# Side-chain swaps in a minibinder against a Eubacterium DUF4351 protein

The starting design is a 65-residue, three-helix minibinder that lies against the helices of a DUF4351 domain-containing protein from Eubacterium. Every structure and binding outcome here is a computational prediction, and none comes from an assay.

Target sequence: MNKCKILQEYATMVEKIREFQQKGLDLDLSIEEAIEYCLTHEVLKEFLLEHKSEVTDMLRMEYDEAKTLESYLEKGQEIGREEGEIIGEKRGKVIGEMKTKVSLICRNLSVGIAAEQIAEFMGEDISFVRKVCDEIGDNPEKCDVDEVVEKLIKG

Starting binder: NIPERFVEAASKAKSEEEMDELFEKYVDEYEEMAEEEGGDDDDLEEIIYFFLMVLLKFQVKFLIN

Modelled complex:
């Protein structure tokens, strides 16, 4: 996504709205004409095709700064909450995968398999496996997987 | 909450130039967060479009002058 191009195209759309206003069109008509120009000339085309009715409705509404702020703050809060849920799910997946790997390394260490062989069996980077082995220590039979994972995430 | 903070900042902007600067700043901040947290391009596109909607809505105060 190229934010510089998007901002330039946004500026083009605003400029067109102003050009139509200078020709005597009211704001509503100026917006409609500017959107048609933008779609025809591929200015914000994907955005406008996806959001056309929302854009026209919000620009046509009588401006009320307080109401506008309240509406978009609520939408922003909702988007942030949804993103936080997605991030939490991804983090949980990463943590779960790490717990599985640490548990497997612990089991192999307990039966006397060297870190080099463990890395080969698991298809893991040897430096990662060695780091895990160092955190597990000399007594893998008493390995606390959750504690080892916590230390690895902090490291 | 980056989207919420952008809305608050945009509502207080006193010029079109300030709003443009805020857009770039908050998109950059969101991109950095998304890269660290493993977001994908579809999530970024949706947030950029939300930021555009916010810019357009608050642009009205400059268009009526």
């Amino acid at each position: 996504m190229n934010k510089c191009k998007i901002l330039q195209e946004y500026a083009t759309m605003v400029e067109k709205i102003r050009e139509f206003q200078q020709k005597g069109l009211d704001l509503d008509l100026s917006i409609e004409e500017a959107i048609e120009y933008c779609l025809t000339h591929e200015v914000l085309k994907e955005f406008l095709l996806e959001h056309k009715s929302e854009v026209t409705d919000m620009l046509r509404m009588e401006y009320d700064e307080a109401k506008t702020l309240e509406s978009y703050l609520e939408k922003g809060q909702e988007i942030g909450r949804e993103e936080g849920e997605i991030i939490g799910e991804k983090r949980g997946k990463v943590i779960g995968e790490m717990k599985t790997k640490v548990s497997l390394i612990c089991r192999n260490l307990s039966v006397g398999i060297a870190a080099e062989q463990i890395a080969e069996f698991m298809g893991e980077d040897i430096s990662f496996v060695r780091k895990v082995c160092d955190e597990i220590g000399d007594n893998p039979e008493k390995c606390d997987v959750d504690e080892v994972v916590e230390k690895l995430i902090k490291g | 909450n980056i989207p919420e903070r952008f809305v608050e900042a945009a509502s207080k902007a006193k010029s079109e130039e300030e709003m443009d600067e805020l857009f770039e700043k908050y998109v950059d901040e969101y991109e950095e967060m998304a890269e660290e947290e493993g977001g994908d391009d579809d999530d970024l596109e949706e947030i950029i479009y939300f930021f555009l909607m916010v810019l357009l809505k608050f642009q009205v105060k400059f268009l009526i002058n």

Helix 3 of the binder sets L52, M53 and L56 against a largely hydrophobic surface that includes target Y10, M13, F47, V55 and M58. Helix 2 runs past target K3 and L7, while helix 1 reaches the stretch from target L69 to I79.

Residues belong to the binder unless marked as the target's. Each variant is compared with the parent, the best design up to that point, which at first is the starting design.

## The helix 2 face and its surroundings

F23V shrinks a helix 2 phenylalanine that rests on target L7. Predicted binding is reduced. The valine still reaches target L7 and E31 picks up a salt bridge with target K3, but D20 loses its contact with that leucine. A small branched side chain probably covers this spot less well than a ring.

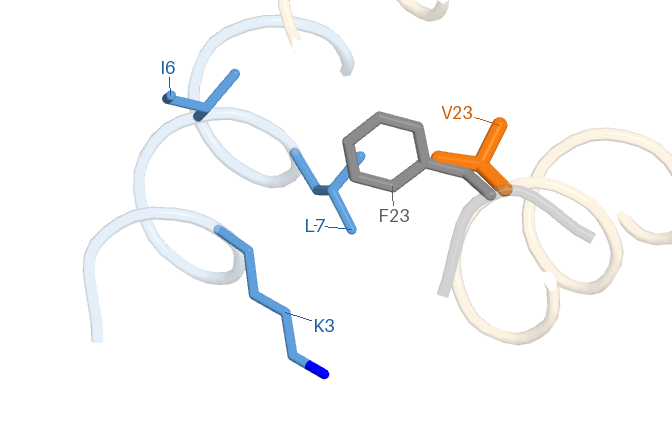
F23V beside target K3, I6 and L7, with the old side chain gray, the new one orange and target residues blue. Here and below, any dashes link polar atoms that lie close in one sampled model; the discussion ignores those that don't recur across predictions.

E16N+V27L+E37V+L55Y touches several regions at once. E16 forms a salt bridge with target R18, V27 leans on target K3, E37 meets target I87, and L55 both packs against target Y10 and hydrogen-bonds to it through the backbone. The result is a large predicted loss. No reliable bound arrangement emerges, so there are no new contacts to read. Crowding by the tyrosine and loss of the charge pair are both plausible, but no single swap can be blamed.

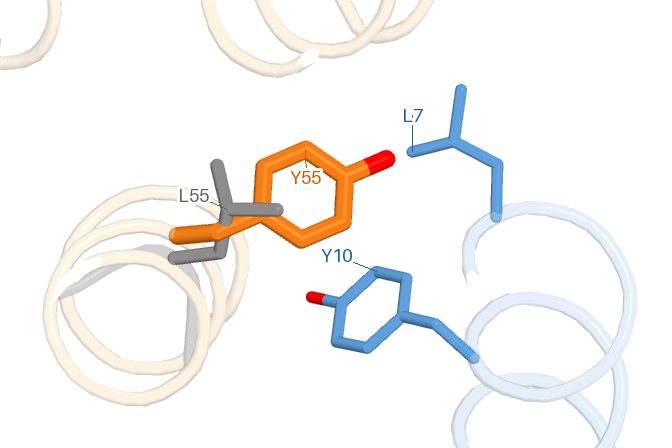
L55Y with target L7 and Y10.

E37A+E45K trims the glutamate on target I87 and reverses the charge of E45, which touches target M1 and sits near the acidic target E46 and E50. The pair is predicted to be tolerated, and the parent stays. A37 keeps its contact, and K45 forms salt bridges with both glutamates. Turning repulsion into attraction looks good on paper, but exposed charges are screened by water, which may explain the lack of net benefit.

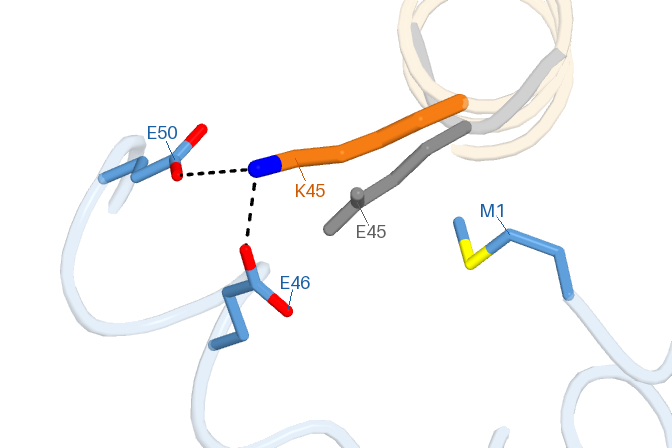
E45K near target M1, E46 and E50.

## Helix 1 and the face of helix 3

In V7M+Q59N, the helix 1 valine starts out against target Y72 and L73, and the helix 3 glutamine hydrogen-bonds to target Y10 while touching target V14. This variant is expected to be a weaker binder. M7 finds no stable contact, and N59 keeps the hydrogen bond but no longer reaches target V14. Lost packing at either site could account for the drop.

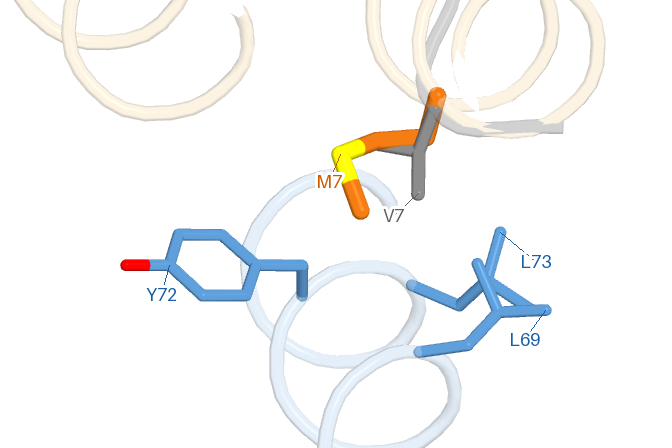
V7M alongside target L69, Y72 and L73.

L55M+K57Y replaces the leucine on target Y10 and a lysine that lies across target M58, T68 and Y72, hydrogen-bonding to the backbone of the methionine. Predicted binding is unchanged, so neither swap is adopted. M55 reproduces the leucine's contacts, while Y57 keeps the packing without the hydrogen bond. Small gains and losses elsewhere may cancel out.

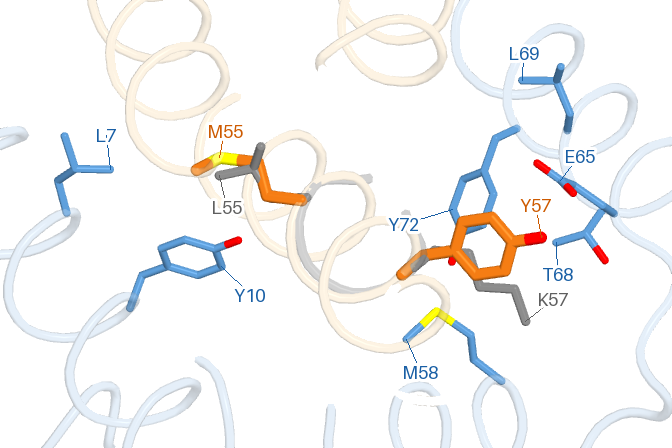
K57Y and L55M with target residues including Y10, M58, T68 and Y72.

P3R+L56F alters a helix 1 proline on target G76 and I79, along with a helix 3 leucine nestled among target Y10, M13, F47 and V55. The combination is predicted to boost binding and becomes the parent. F56 keeps the leucine's partners and extends to target L44 and L59, while K57 gains a salt bridge with target E62. R3 has no lasting contact, and E4 and V7 let go of target Q77 and Y72. Fuller occupation of the hydrophobic pocket is the likeliest explanation, although the two swaps are never separated.

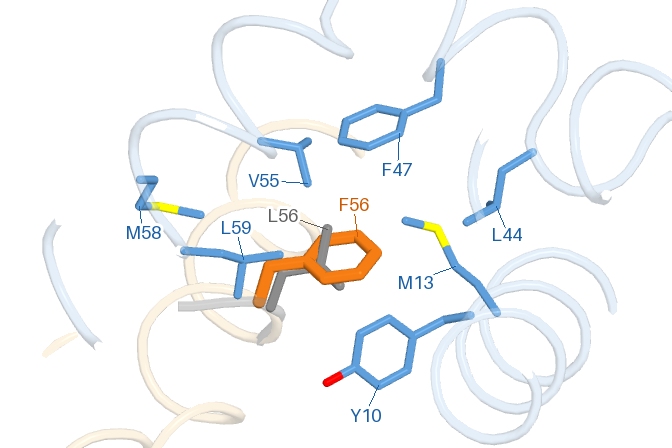
L56F among target Y10, M13, L44, F47, V55, M58 and L59.

L52F+L55V+K57L+F62L is confined to helix 3. In the parent, L52 fits against target I6, Y10 and F47, L55 against target Y10, and K57 against target M58 and E62, while the backbone of F62 hydrogen-bonds to target R18. The set is predicted to be severely damaging, and the binder has no dependable placement. A ring at 52 might overfill the space, valine is a poor helix former, and leucine cannot make the lysine's salt bridge, but these remain guesses.

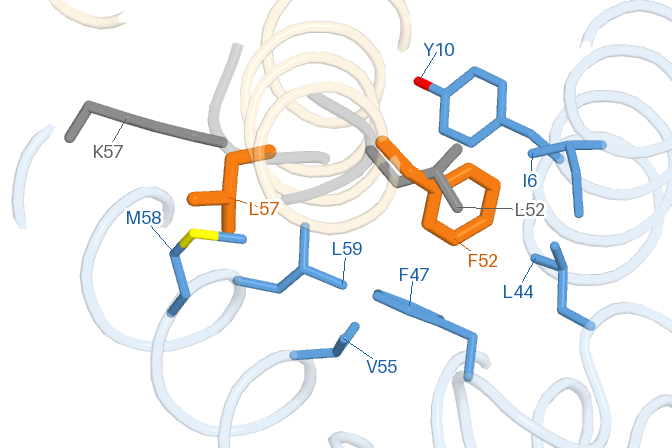
L52F and K57L laid onto the earlier design's pose, with target residues including I6, Y10, F47 and M58.

M53S puts a small polar residue in place of a methionine that spans target F47, E54, V55 and M58. It is predicted to diminish binding. Serine reaches only target F47, and K57 and V60 both lose target E62. As a lone swap, this is good evidence that the long nonpolar side chain helps seat helix 3.

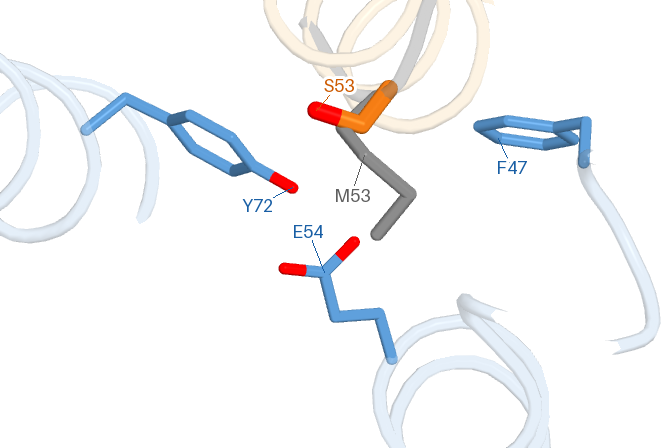
M53S with target F47, E54 and Y72, the old binder laid onto the new pose.

## Charge pairs and the patch around target L7

E16R+K57R changes the binder's side of two salt bridges, E16 with target R18 and K57 with target E62. The variant comes out as a predicted loss. R57 retains the lysine's contacts, including target M58, and R16 switches partner to target E15. The contacts don't settle the cause, though placing a positive charge near target R18 may contribute.

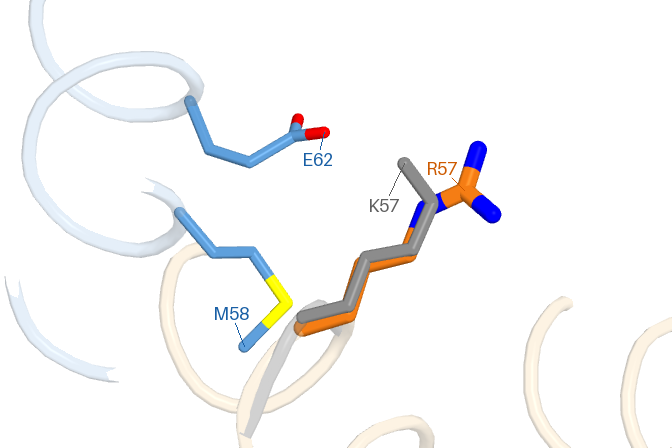
K57R next to target M58 and E62.

F23G removes the ring that now lies on target K3 and L7. A weaker binder is expected. Glycine only grazes target L7, the binder shifts position, and the salt bridge from D28 to target K3 disappears. Together with F23V, this suggests that position 23 needs bulk, whether to cover the target or to support the binder's own fold.

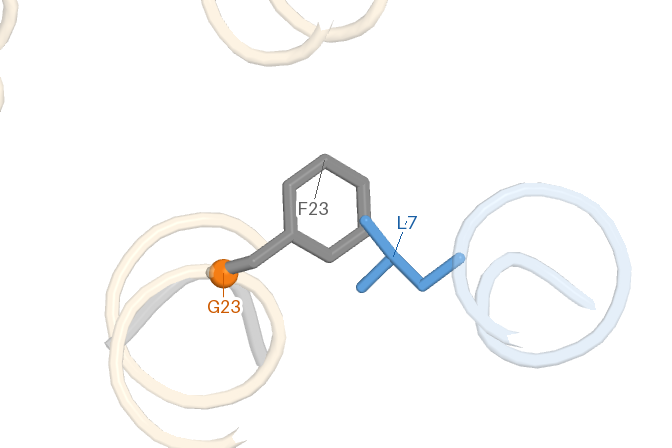
F23G by target L7, with the old binder laid onto the new pose.

One position along, E24L replaces a glutamate that rests on target L7. This swap is predicted to be advantageous and is carried forward. The leucine contacts target K3, C4 and L7, and E31 gains a salt bridge with target K3. A nonpolar side chain probably suits this patch, which includes the lysine's hydrocarbon stem, better than a carboxylate that prefers water.

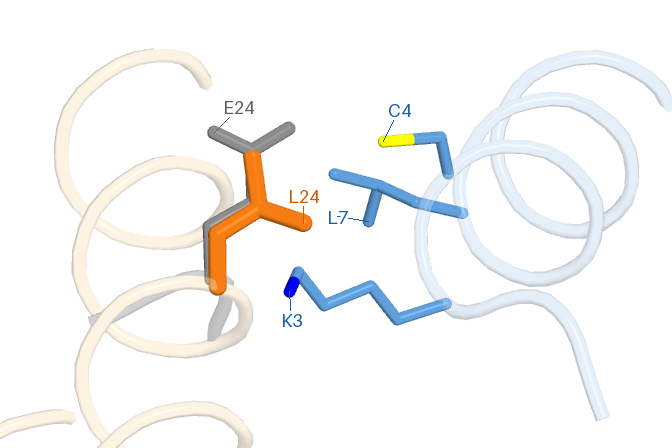
E24L against target K3, C4 and L7.

S11K+D20Y+Y49H+L55M involves all three helices. S11 has no consistent target contact in this parent, D20 touches target L7, Y49 sits on target M1 and F47, and L55 lies on target Y10. Predicted binding is improved, and all four swaps enter the parent. Y20 spreads over target L7, Y10 and A11, and H49 packs against target F47 and H51, hydrogen-bonding to the latter. K11 stays uninvolved, and M55 behaves like the leucine. Removing an acid from beside target L7 and adding the hydrogen bond are both reasonable explanations, but neither is isolated.

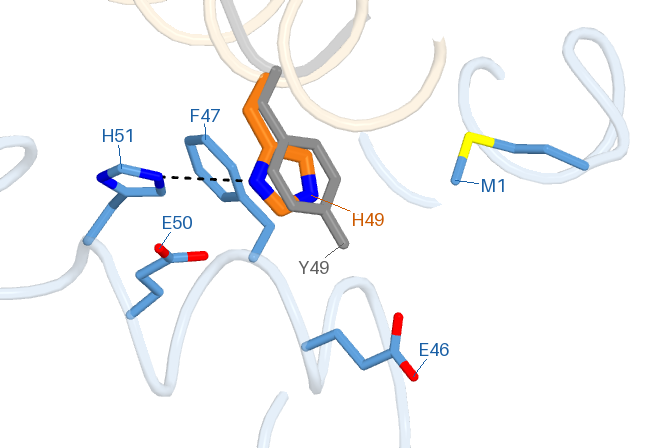
Y49H with target M1, E46, F47, E50 and H51.

## Around target Y10 and the edges of the site

L52M offers a more flexible side chain where leucine meets target I6, Y10 and F47. It is predicted to be tolerated, without displacing the parent. Methionine trades target Y10 for target L44, which F56 in turn gives up. Similar size and hydrophobicity seem to make this an even exchange.

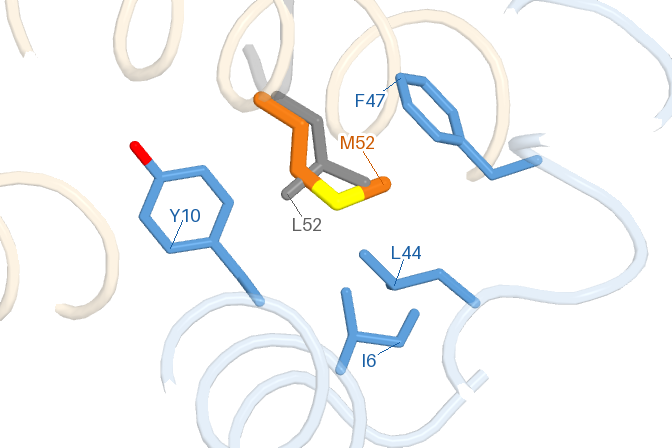
L52M amid target I6, Y10, L44 and F47.

E16D+L52M repeats that swap of the leucine and also shortens the glutamate that pairs with target R18 near target E15. Here predicted binding is reduced. M52 makes the same contacts as it does alone, and D16 still bridges to target R18. Since L52M by itself is neutral, suspicion falls on E16D. The contacts don't show why, but aspartate has less reach and is less comfortable in a helix.

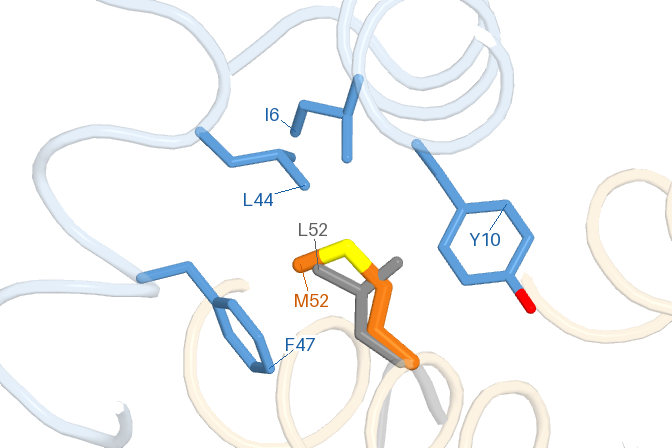
L52M, from the variant that also carries E16D, with target I6, Y10, L44 and F47.

Y20H places a smaller ring where tyrosine covers target L7, Y10 and A11. No real change in binding is predicted, and the parent keeps its tyrosine. Histidine holds on to target L7 and Y10 but misses target A11, so the full tyrosine footprint appears unnecessary.

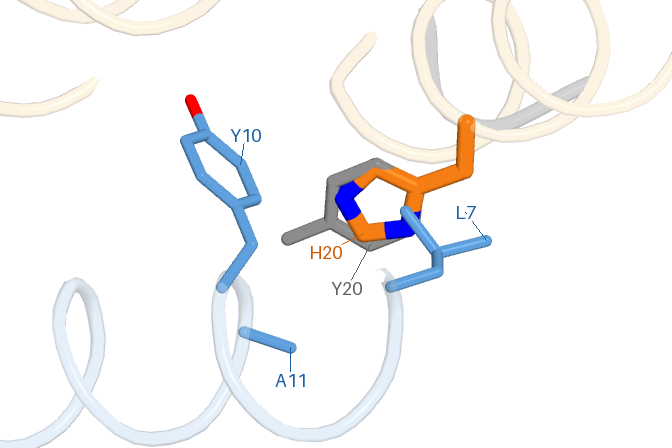
Y20H over target L7, Y10 and A11.

E16F+L24Y+D28E+F56W enlarges four side chains. E16 and D28 form salt bridges with target R18 and K3 respectively, L24 covers target K3, C4 and L7, and F56 occupies the hydrophobic pocket. The variant is predicted to be damaging. Y24 keeps the leucine's partners and F16 touches target V14, but both of those salt bridges vanish, as does the one from K57 to target E62. W56 reaches target I17, I31 and M58 while leaving target L44, F47 and L59. Tryptophan may be too big to sit as phenylalanine does, though the lost charge pairs could matter as much.

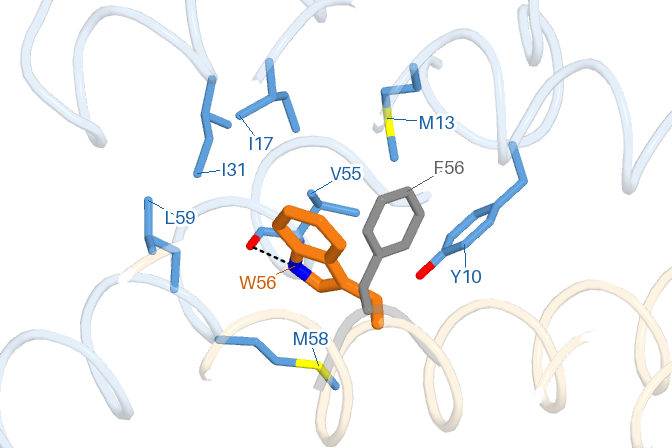
F56W with target Y10, M13, I17, I31, V55, M58 and L59.

M19A+E45Q shortens a helix 2 methionine that only brushes target Y10 and neutralizes the glutamate lying on target M1 near target E46. The pair is expected to give a weaker binder. Q45 keeps its packing and sheds the repulsion, A19 makes no sustained contact, and V60 loses target Y63. These changes explain little. M19 may help brace the binder internally, but that is untested.

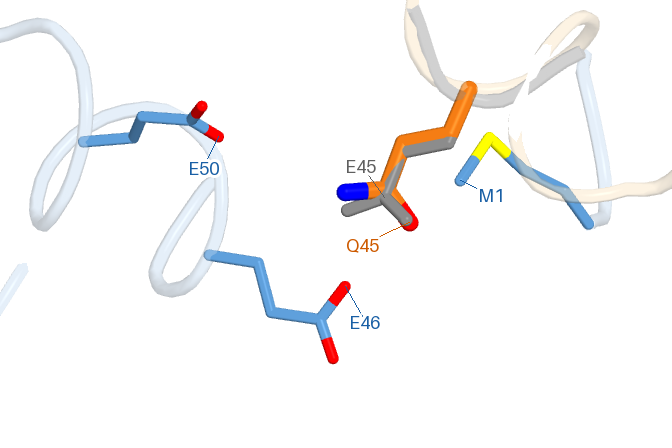
E45Q close to target M1, E46 and E50.

Y20R exchanges the ring on target L7, Y10 and A11 for a long, positively charged side chain. Predicted binding holds level, and the parent is retained. Arginine touches target L7 and A11, presumably through its hydrocarbon stem. Tyrosine, histidine and arginine all keep target L7, which may be the main job of this position.

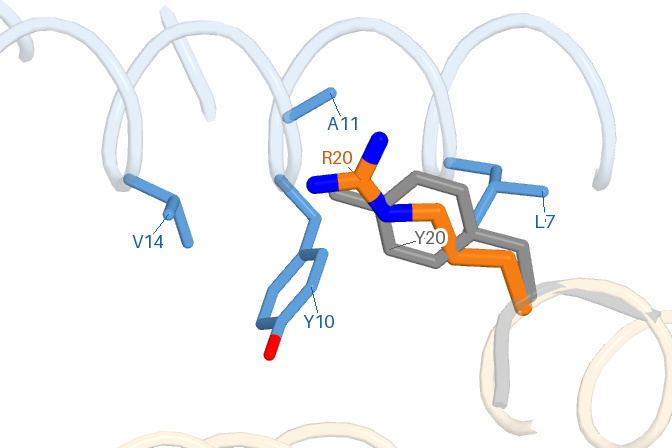
Y20R with target L7, Y10, A11 and V14.

## The interface as a whole

The best design carries P3R+S11K+D20Y+E24L+Y49H+L55M+L56F. It is expected to be a much stronger binder than the start, with a confidently modelled interface formed by helices 2 and 3.

Final binder: NIRERFVEAAKKAKSEEEMYELFLKYVDEYEEMAEEEGGDDDDLEEIIHFFLMVMFKFQVKFLIN

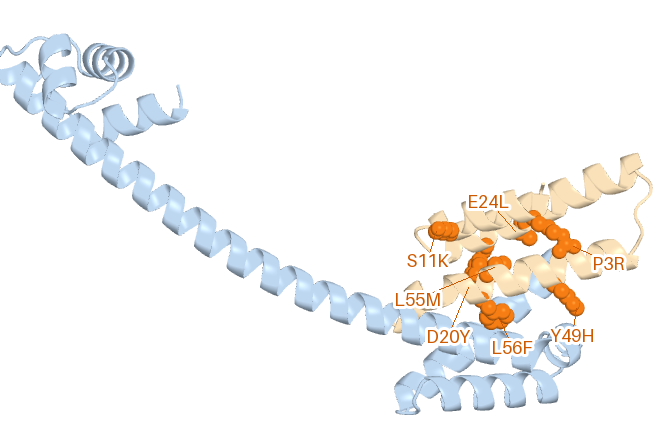
The whole final complex, with the target pale blue, the binder pale orange and side chains that differ from the start as orange spheres.

The predictions favor a hydrophobic center on helix 3: leucine or methionine at 52, a long nonpolar side chain at 53, and phenylalanine at 56 in the pocket between target Y10, M13, F47 and L59. Leucine or methionine serves at 55, and histidine at 49 offers a hydrogen bond to target H51. The support for F56 and H49 comes only from combined swaps.

On helix 2, they favor a bulky ring at 23 and leucine rather than glutamate at 24, both against target K3 and L7. Position 20 accepts tyrosine, histidine or arginine. Around the edge, the favored design pairs E16, D28 and K57 with target R18, K3 and E62, respectively.

The clearest thing to avoid is shrinking F23 or M53. Replacing E16, or putting larger rings at 52, 55 or 56, also calls for caution, though those predicted losses all involve other swaps. Relieving the repulsion at 45 brings no predicted gain in either combination tried, so close nonpolar packing looks like the better priority for this target.